Side-chain replacements in a nanobody against a DUF5619 domain-containing protein

The target was a bacterial DUF5619 domain-containing protein.

Target sequence: MSIKNPEIPDFTGNRISITTEDEVLEFDAAKDMAKQKARELSADPMLLSWYRGKTGEYYPAFECGSSQKPAWIVFAEARGGDILVNINDGEYVFIYLSVD

Starting nanobody, numbered sequentially along the chain: QVQLVESGGGLVQAGGSLRLSCAASGRTLSFLSMAWFRQAPGKEREFVAAVRPSGRTEYADSVKGRFTISRDNAKNTVFLQMNSLKPEDTAVYYCAALDPGFDPTSESSVDYWGQGTQVTVSS

A model of the two together, with the target as the first chain:
């Protein structure tokens, strides 16, 4: 319900976009899809944060963002997150740390 | 690659106790939710207990008050203390881990499974 930032969040790492034909994409399915895509860049990517565009829900929920960056991006970047998977133009966004 | 290995299963008389352990390797558990599921012969696998990264715990109604889940992040290990065991607790017990913020009571949310350890409770 808060003011939404631009469709594509500012992020310094690798960005992957997925567009699906599904009218309804469930959260667990979105997670599996995002992880599978992130494995193209990292053998066992570690999920750091996520965002659900339809509800505004994000993890970790108690972190603070800024007017420039959402909390879930700030949290992930601070921990070295380097893979962002954006599904359906912000419907679901997942940020991973690559494990090499 | 998180690898989960359960131990501590066995045969125990009704009313007895067992402590299951789940040792993780490959990376630390600190960002993961950990859970125990169980599967009795001919039944679907069911949720037993979970502990989130925050330390918050959750239990199936059938085990609440009898089972206690705990984690020791320094040892990269999760435990299930099972007290007042009943024959209906007989099952293969599975350690599970999942990405943070997902529902640890839902089998479909689990990212990593252990091999399982048999618990048999005799009357």
């Amino acid at each position: 319900m808060s003011i939404k930032n631009p469709e594509i969040p500012d992020f310094t790492g690798n960005r992957i976009s997925i567009t699906t034909e599904d009218e309804v994409l469930e959260f667990d399915a979105a997670k599996d899809m995002a992880k599978q895509k992130a494995r193209e860049l990292s053998a066992d990517p570690m999920l750091l944060s996520w965002y659900r565009g339809k509800t505004g829900e994000y993890y970790p929920a108690f972190e603070c963002g800024s007017s420039q960056k959402p909390a879930w991006i700030v949290f992930a970047e601070a921990r070295g997150g380097d893979i962002l998977v954006n599904i359906n133009d912000g419907e679901y966004v997942f940020i991973y740390l690559s494990v090499d | 690659q998180v690898q989960l290995v359960e131990s501590g299963g066995g045969l125990v008389q009704a009313g007895g106790s067992l402590r299951l352990s789940c040792a993780a390797s490959g990376r630390t558990l600190s960002f993961l939710s950990m859970a125990w599921f169980r599967q009795a012969p001919g039944k679907e696998r069911e949720f037993v207990a979970a502990v989130r990264p925050s330390g918050r715990t959750e239990y199936a109604d059938s085990v609440k008050g009898r089972f206690t889940i705990s984690r020791d992040n320094a040892k990269n290990t999760v435990f299930l203390q099972m007290n007042s065991l009943k024959p209906e607790d007989t099952a293969v017990y599975y350690c599970a881990a999942l990405d943070p913020g997902f529902d640890p009571t839902s089998e479909s949310s689990v990212d990593y499974w252990g091999q399982g350890t048999q618990v048999t409770v005799s009357s």

All structures and binding effects here were computed rather than measured, and they may be mistaken.

1. The starting nanobody served as the template for D99P and F102Y, both in CDR3. Binder D99 had rested against target K31 and L47 and formed a salt bridge with target K35, while binder F102 had lain against target F27, K31 and W50. This mutant was predicted to bind worse, and the template was kept. No reliable pose emerged, but proline cannot form a salt bridge, which may have contributed.

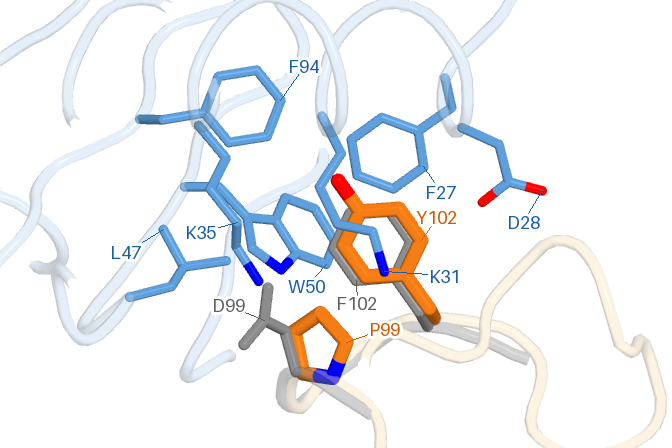
F102Y and D99P laid onto the template's pose, with old side chains in gray, new ones in orange and target residues, including F27, K31, K35 and W50, in blue. Throughout, dashed lines are the polar contacts of just the one model drawn; the text follows the consensus of the predictions, so the two can differ.

2. D99Q and F102T replaced the same two residues, the aspartate paired with target K35 and the ring beside target F27 and W50. As far as predicted binding went, the pair was strongly detrimental. The mutant could not be placed with confidence. Glutamine lacks the charge and threonine offers much less nonpolar surface, so either could have been responsible.

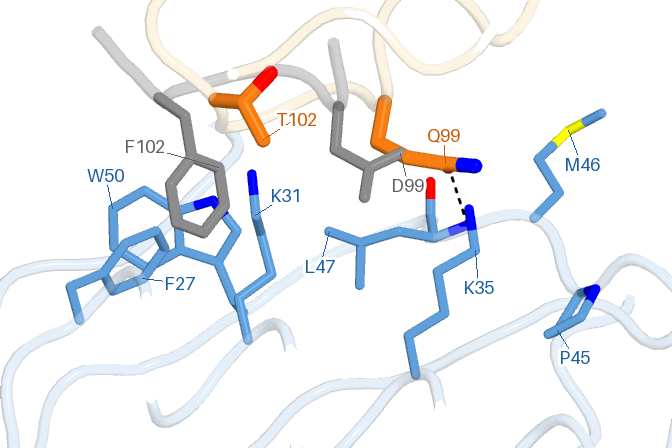
F102T and D99Q with target F27, K31, K35, L47 and W50.

3. F102Y was combined with Y112W, also in CDR3. Binder F102 had touched target F27, K31 and W50, and binder Y112 had hydrogen-bonded to target D44. Applied to the template, these replacements were predicted to be detrimental to binding. The new contacts were uncertain, so the effect of adding a hydroxyl at one site could not be separated from that of losing one at the other.

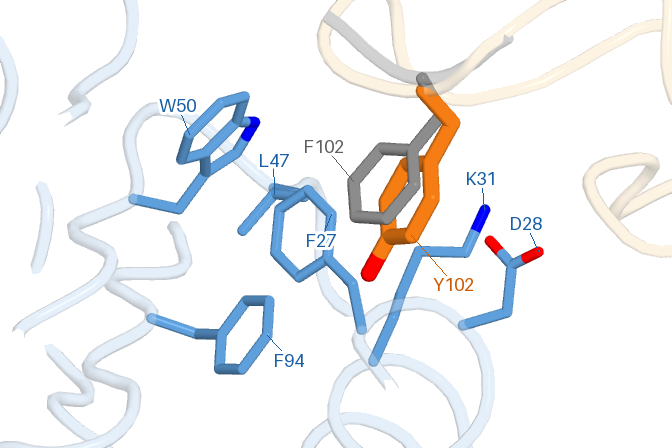
F102Y laid onto the template's pose, near target F27, K31, W50 and F94.

4. F31L, in CDR1, removed a ring that had leaned on target M46, while F102Y again altered the ring next to target F27, K31 and W50. Under these replacements, the interface was expected to become weaker. No dependable pose was found. All three F102Y mutants had now fallen behind, hinting that the hydroxyl suited this patch poorly, although each carried a second replacement.

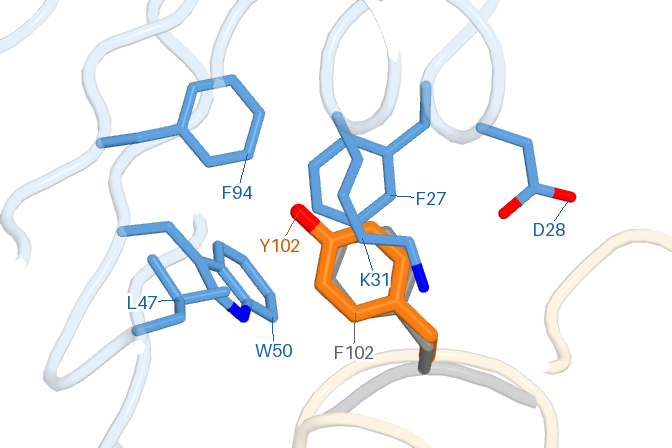
F102Y overlaid on the template's pose, among target F27, D28, K31, L47 and W50.

5. D99L and E107A removed two acids from CDR3. Binder D99 had paired with target K35, whereas binder E107 had no lasting contact with the target. Against the template, this mutant likely lost on binding by a wide margin. Its placement was unresolved. The missing salt bridge was the more obvious suspect, but an indirect role for E107 remained possible.

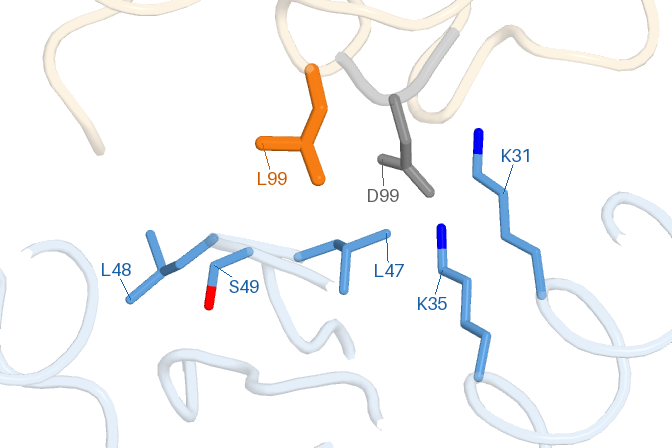
D99L with target K31, K35, L47, L48 and S49.

6. P100T and S108R also fell in CDR3. Binder P100 had touched target Y59 and made a backbone hydrogen bond to target W50, and binder S108 had hydrogen-bonded to target D28. The mutant was predicted to bind far worse, and it gave no trustworthy pose. Threonine may have loosened a loop that proline held in shape, or the long arginine may not have fitted where serine did.

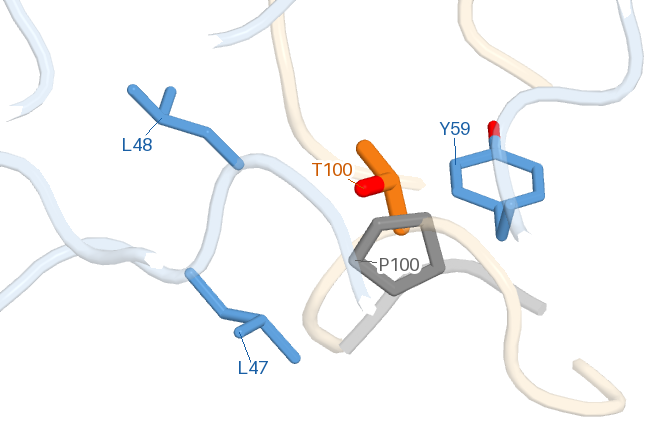
P100T with target L47, L48 and Y59.

7. F102T came with S109P in CDR3. Binder F102 had sat against target F27, K31 and W50, while binder S109 had hydrogen-bonded to target D28 and, through its backbone, to target K31. For computed binding, the combination was highly detrimental. The new contacts could not be established. Proline has no hydroxyl and restricts the backbone, which plausibly compounded the loss of the ring.

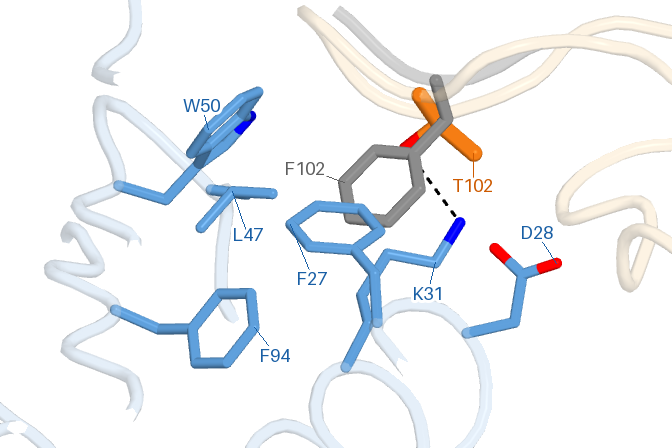
F102T with target F27, K31, L47, W50 and F94.

8. D99Y and D111S replaced two CDR3 aspartates. Both had formed salt bridges with target K35, and binder D111 had another with target K31, despite lying near the like-charged target D32. On this binder, the replacements were predicted to be very harmful to binding. No pose was convincing. Any relief from repulsion was probably outweighed by leaving the target's two helical lysines without these acidic partners.

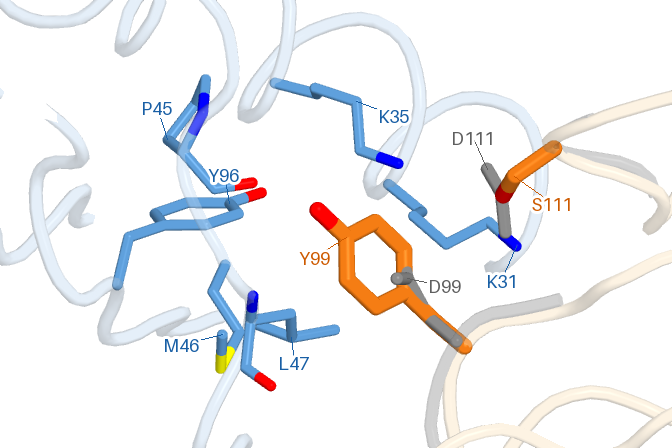
D99Y and D111S laid onto the template's pose, near target K31, K35, M46 and L47.

9. F102E put an acid in place of the ring that had met target F27, K31 and W50, and Y112N removed the tyrosine bonded to target D44. With these replacements, the modelled interface became stronger, and the mutant became the template. Binder E102 formed a salt bridge with target K31 and lay against both that lysine and target L47, while binder N112 made no steady contact. The pose also shifted. Binder D99 left target K31 and K35, gaining contact with target M46 and a hydrogen bond to the backbone of target L47. Binder R52 gained a hydrogen bond to target Y59, and binder P100 lost its bond to target W50. Glutamate can both lie along a lysine and pair with its charge, which may explain the gain, though it was not tested alone.

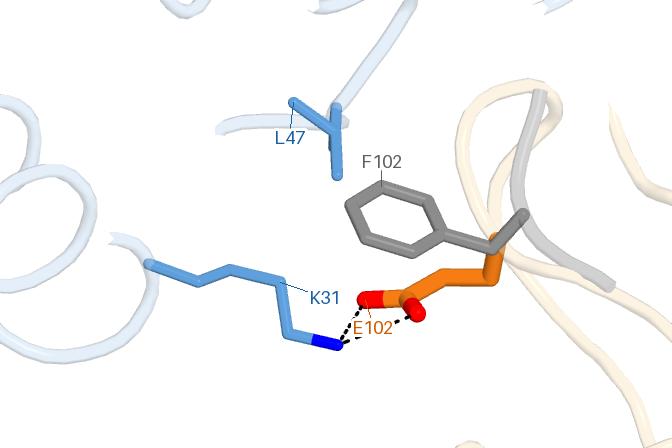
F102E with target K31 and L47, the old binder laid onto the new pose.

10. D99F and E102F made two acidic positions aromatic. In the new template, binder D99 had touched target M46 and L47 and bonded to the latter's backbone, and binder E102 had paired with target K31. Compared with that template, the mutant was expected to lose heavily on binding. It had no reliable pose, but phenylalanine could have supplied neither the hydrogen bond nor the salt bridge, a likely cause.

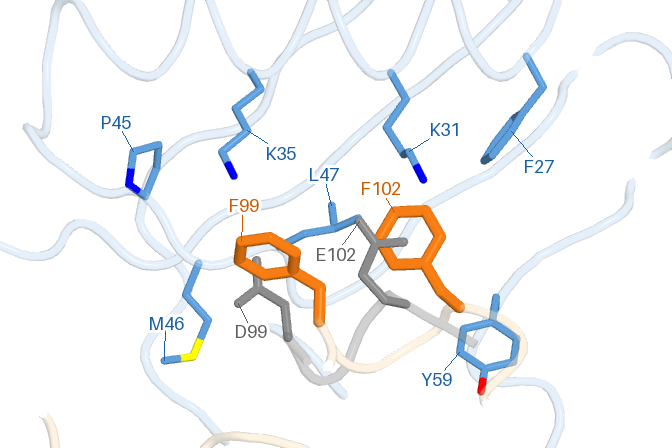
D99F and E102F laid onto the template's pose, near target F27, K31, K35, M46 and L47.

11. L98N and P100F changed two nearby CDR3 residues. Binder L98 had no consistent target contact, while binder P100 had nestled against target M46, L48 and F75. This mutant was computed to bind much worse, and its position on the target was unclear. The nonpolar patch may have needed proline's compact, rigid shape, although asparagine could also have disturbed the loop.

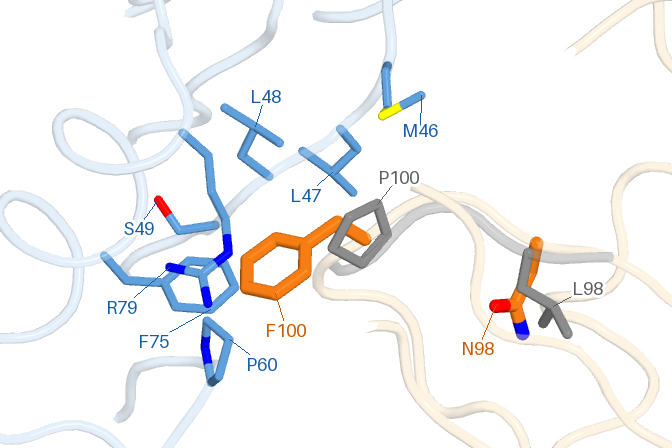
P100F and L98N laid onto the template's pose, near target M46, L48, F75 and R79.

12. L32R in CDR1 was paired with R52L in CDR2. Binder L32 had touched target M46, and binder R52 had hydrogen-bonded to target Y59 and rested on target F62. Applied to the template, the pair was predicted to be beneficial for binding, and both replacements were carried forward. Binder R32 still lay against target M46, but binder L52 only grazed target Y59. Binder Q1 and R27 lost their hydrogen bonds with target D44, and R27 also lost its salt bridge there. These changes, mostly losses, did not explain the improvement.

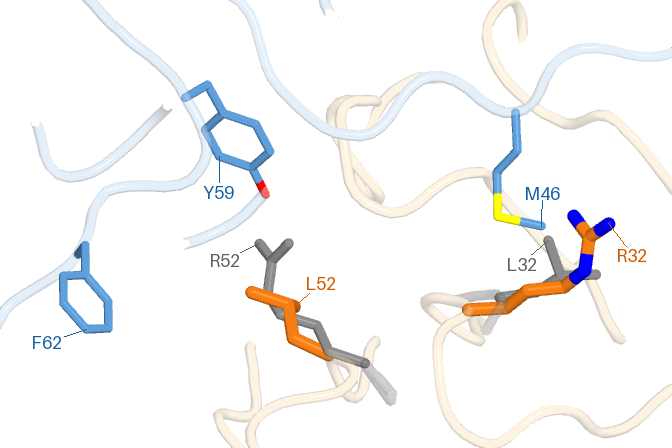
R52L and L32R with target M46, Y59 and F62.

13. R32Y replaced the arginine resting on target M46, and E102F replaced the glutamate that had paired with target K31 and touched target L47. Under these replacements, the interface was predicted to weaken, so the template stayed. Binder Y32 kept the contact with target M46, while binder F102 returned to target F27, K31 and W50, and the pose moved. Binder D99 regained contact with target K31, and binder Q1 and V2 reached target D44. However, binder D99 and P100 both left target M46, and the hydrogen bond to the backbone of target L47 disappeared. This partly reversed the shift in mutant 9, suggesting that glutamate at binder position 102 helped seat CDR3 along the target's strand.

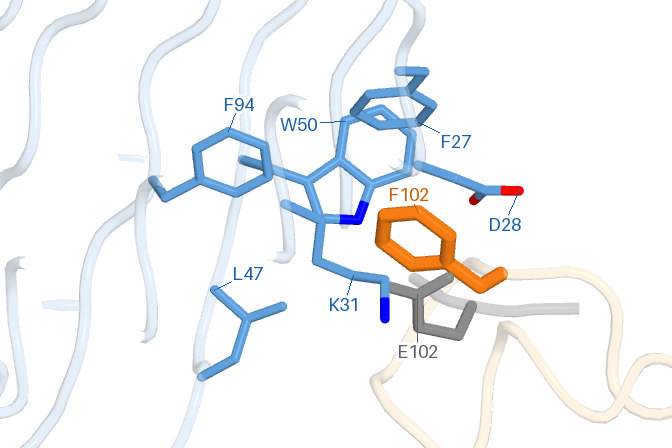
E102F with target F27, K31, L47 and W50, the old binder laid onto the new pose.

14. F31Y and D99F altered two residues flanking target M46. Binder F31 had also touched target L97, and binder D99 had hydrogen-bonded to the backbone of target L47. In terms of predicted binding, the pair was severely detrimental. No clear pose resulted. Both D99F mutants had done badly, consistent with a need for that hydrogen bond, but a hydroxyl beside two nonpolar target residues may also have been costly.

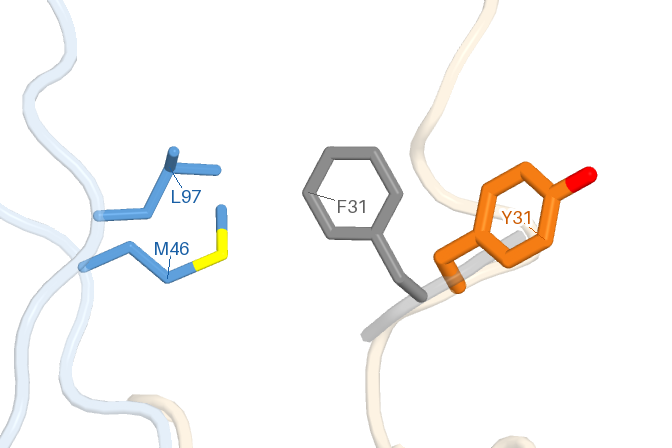
F31Y laid onto the template's pose, beside target M46 and L97.

15. D99L and P100H replaced adjacent residues that together had covered target M46, L47, L48 and F75. Against the template, the mutant likely lost a great deal of binding strength. Its contacts could not be assigned. Leucine is close to aspartate in size but its side chain cannot accept a hydrogen bond, and histidine is bulkier and more polar than proline, so both may have been poor matches for the strand.

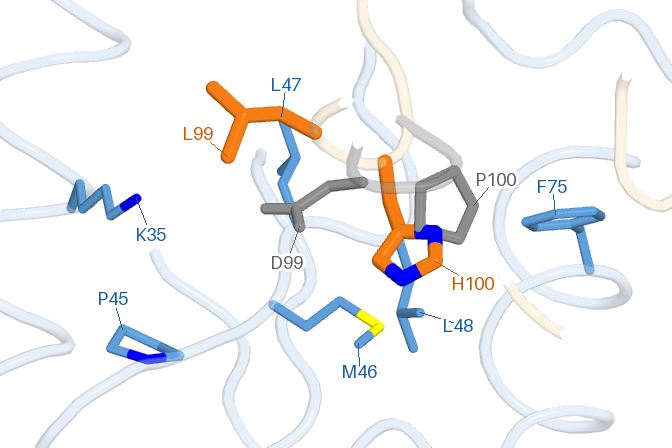
P100H and D99L laid onto the template's pose, near target M46, L47, L48 and F75.

16. F31Y was next combined with P100G. Binder F31 had lain against target M46 and L97, and binder P100 against target M46, L48 and F75. This mutant was expected to bind far worse, and it could not be positioned reliably. Glycine removes the proline ring and frees the backbone, a plausible cost, although the share due to F31Y was unknown.

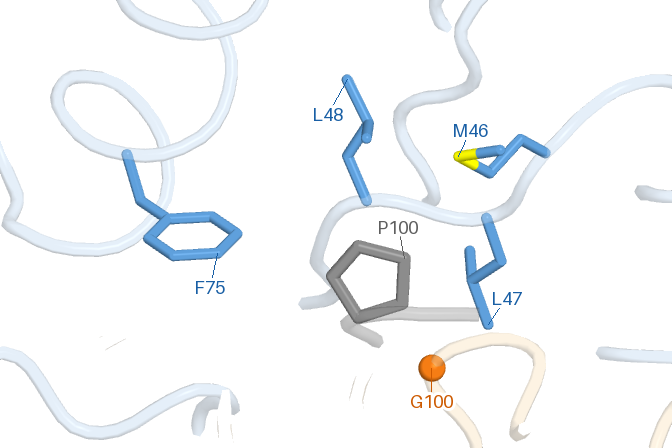
P100G laid onto the template's pose, beside target M46, L47, L48 and F75.

17. R32Y was paired with N112Y, which restored the starting tyrosine. Binder R32 had touched target M46, and binder N112 had no persistent partner on the target. On this template, the replacements were predicted to benefit binding, and both were kept. Binder Y32 lay against target M46, while binder Y112 made no steady contact. Elsewhere, binder L52 met target P60, binder E58 hydrogen-bonded to target Y59, and binder P104 settled against that same tyrosine. Aromatic rings often pair well with methionine, which may have helped, but neither replacement was isolated. The result also suggested that E102F had been the liability in mutant 13.

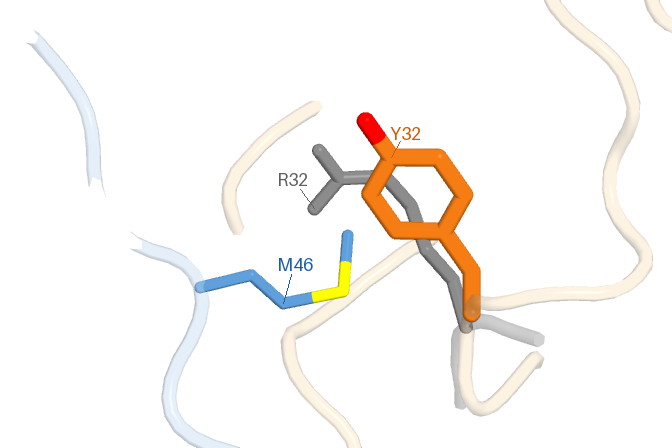
R32Y with target M46.

Mutant 17 was the best design overall, differing from the start by L32Y, R52L and F102E. It was predicted to bind far better than the starting nanobody, with moderate confidence in the modelled interface.

Final sequence: QVQLVESGGGLVQAGGSLRLSCAASGRTLSFYSMAWFRQAPGKEREFVAAVLPSGRTEYADSVKGRFTISRDNAKNTVFLQMNSLKPEDTAVYYCAALDPGEDPTSESSVDYWGQGTQVTVSS

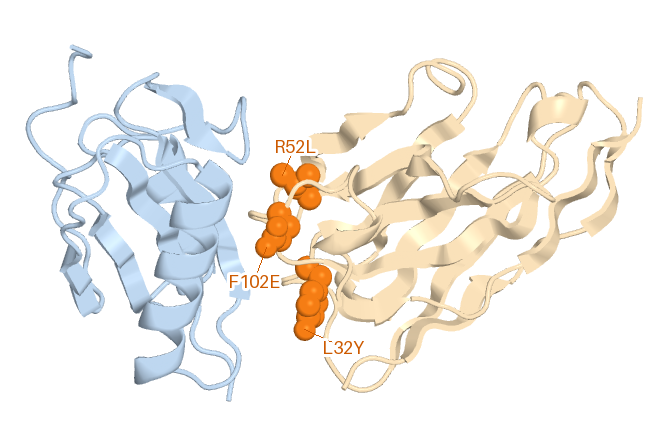
The whole final complex, with the target in pale blue, the binder in pale orange and the side chains that differ from the start as orange spheres.

The predictions favored a binder whose CDR3 lay along the target strand from M46 to W50. That meant an aspartate at binder position 99 to hydrogen-bond to the backbone of target L47, and a compact proline at 100 against target M46, L48 and F75. Binder G101, never replaced, added backbone hydrogen bonds to target L47, L48 and W50, and a glutamate at binder position 102 paired with target K31.

Around this core, the favored design placed aromatic rings at binder positions 31 and 32 against target M46, with the first also reaching target L97. A second patch covered target Y59 to E63, where binder E58 and P104 met target Y59, binder L52 met target P60, binder R56 met target F62, and binder S54 hydrogen-bonded to target E63.

The predictions disfavored every mutant that replaced binder D99, P100 or F31, put tyrosine or threonine at binder position 102, or restored phenylalanine there. Mutants that removed the starting polar contacts of binder S108, S109 or D111 also fared poorly. Because replacements always came in pairs, these preferences were inferences, firmest for keeping the aspartate and proline at the heart of CDR3.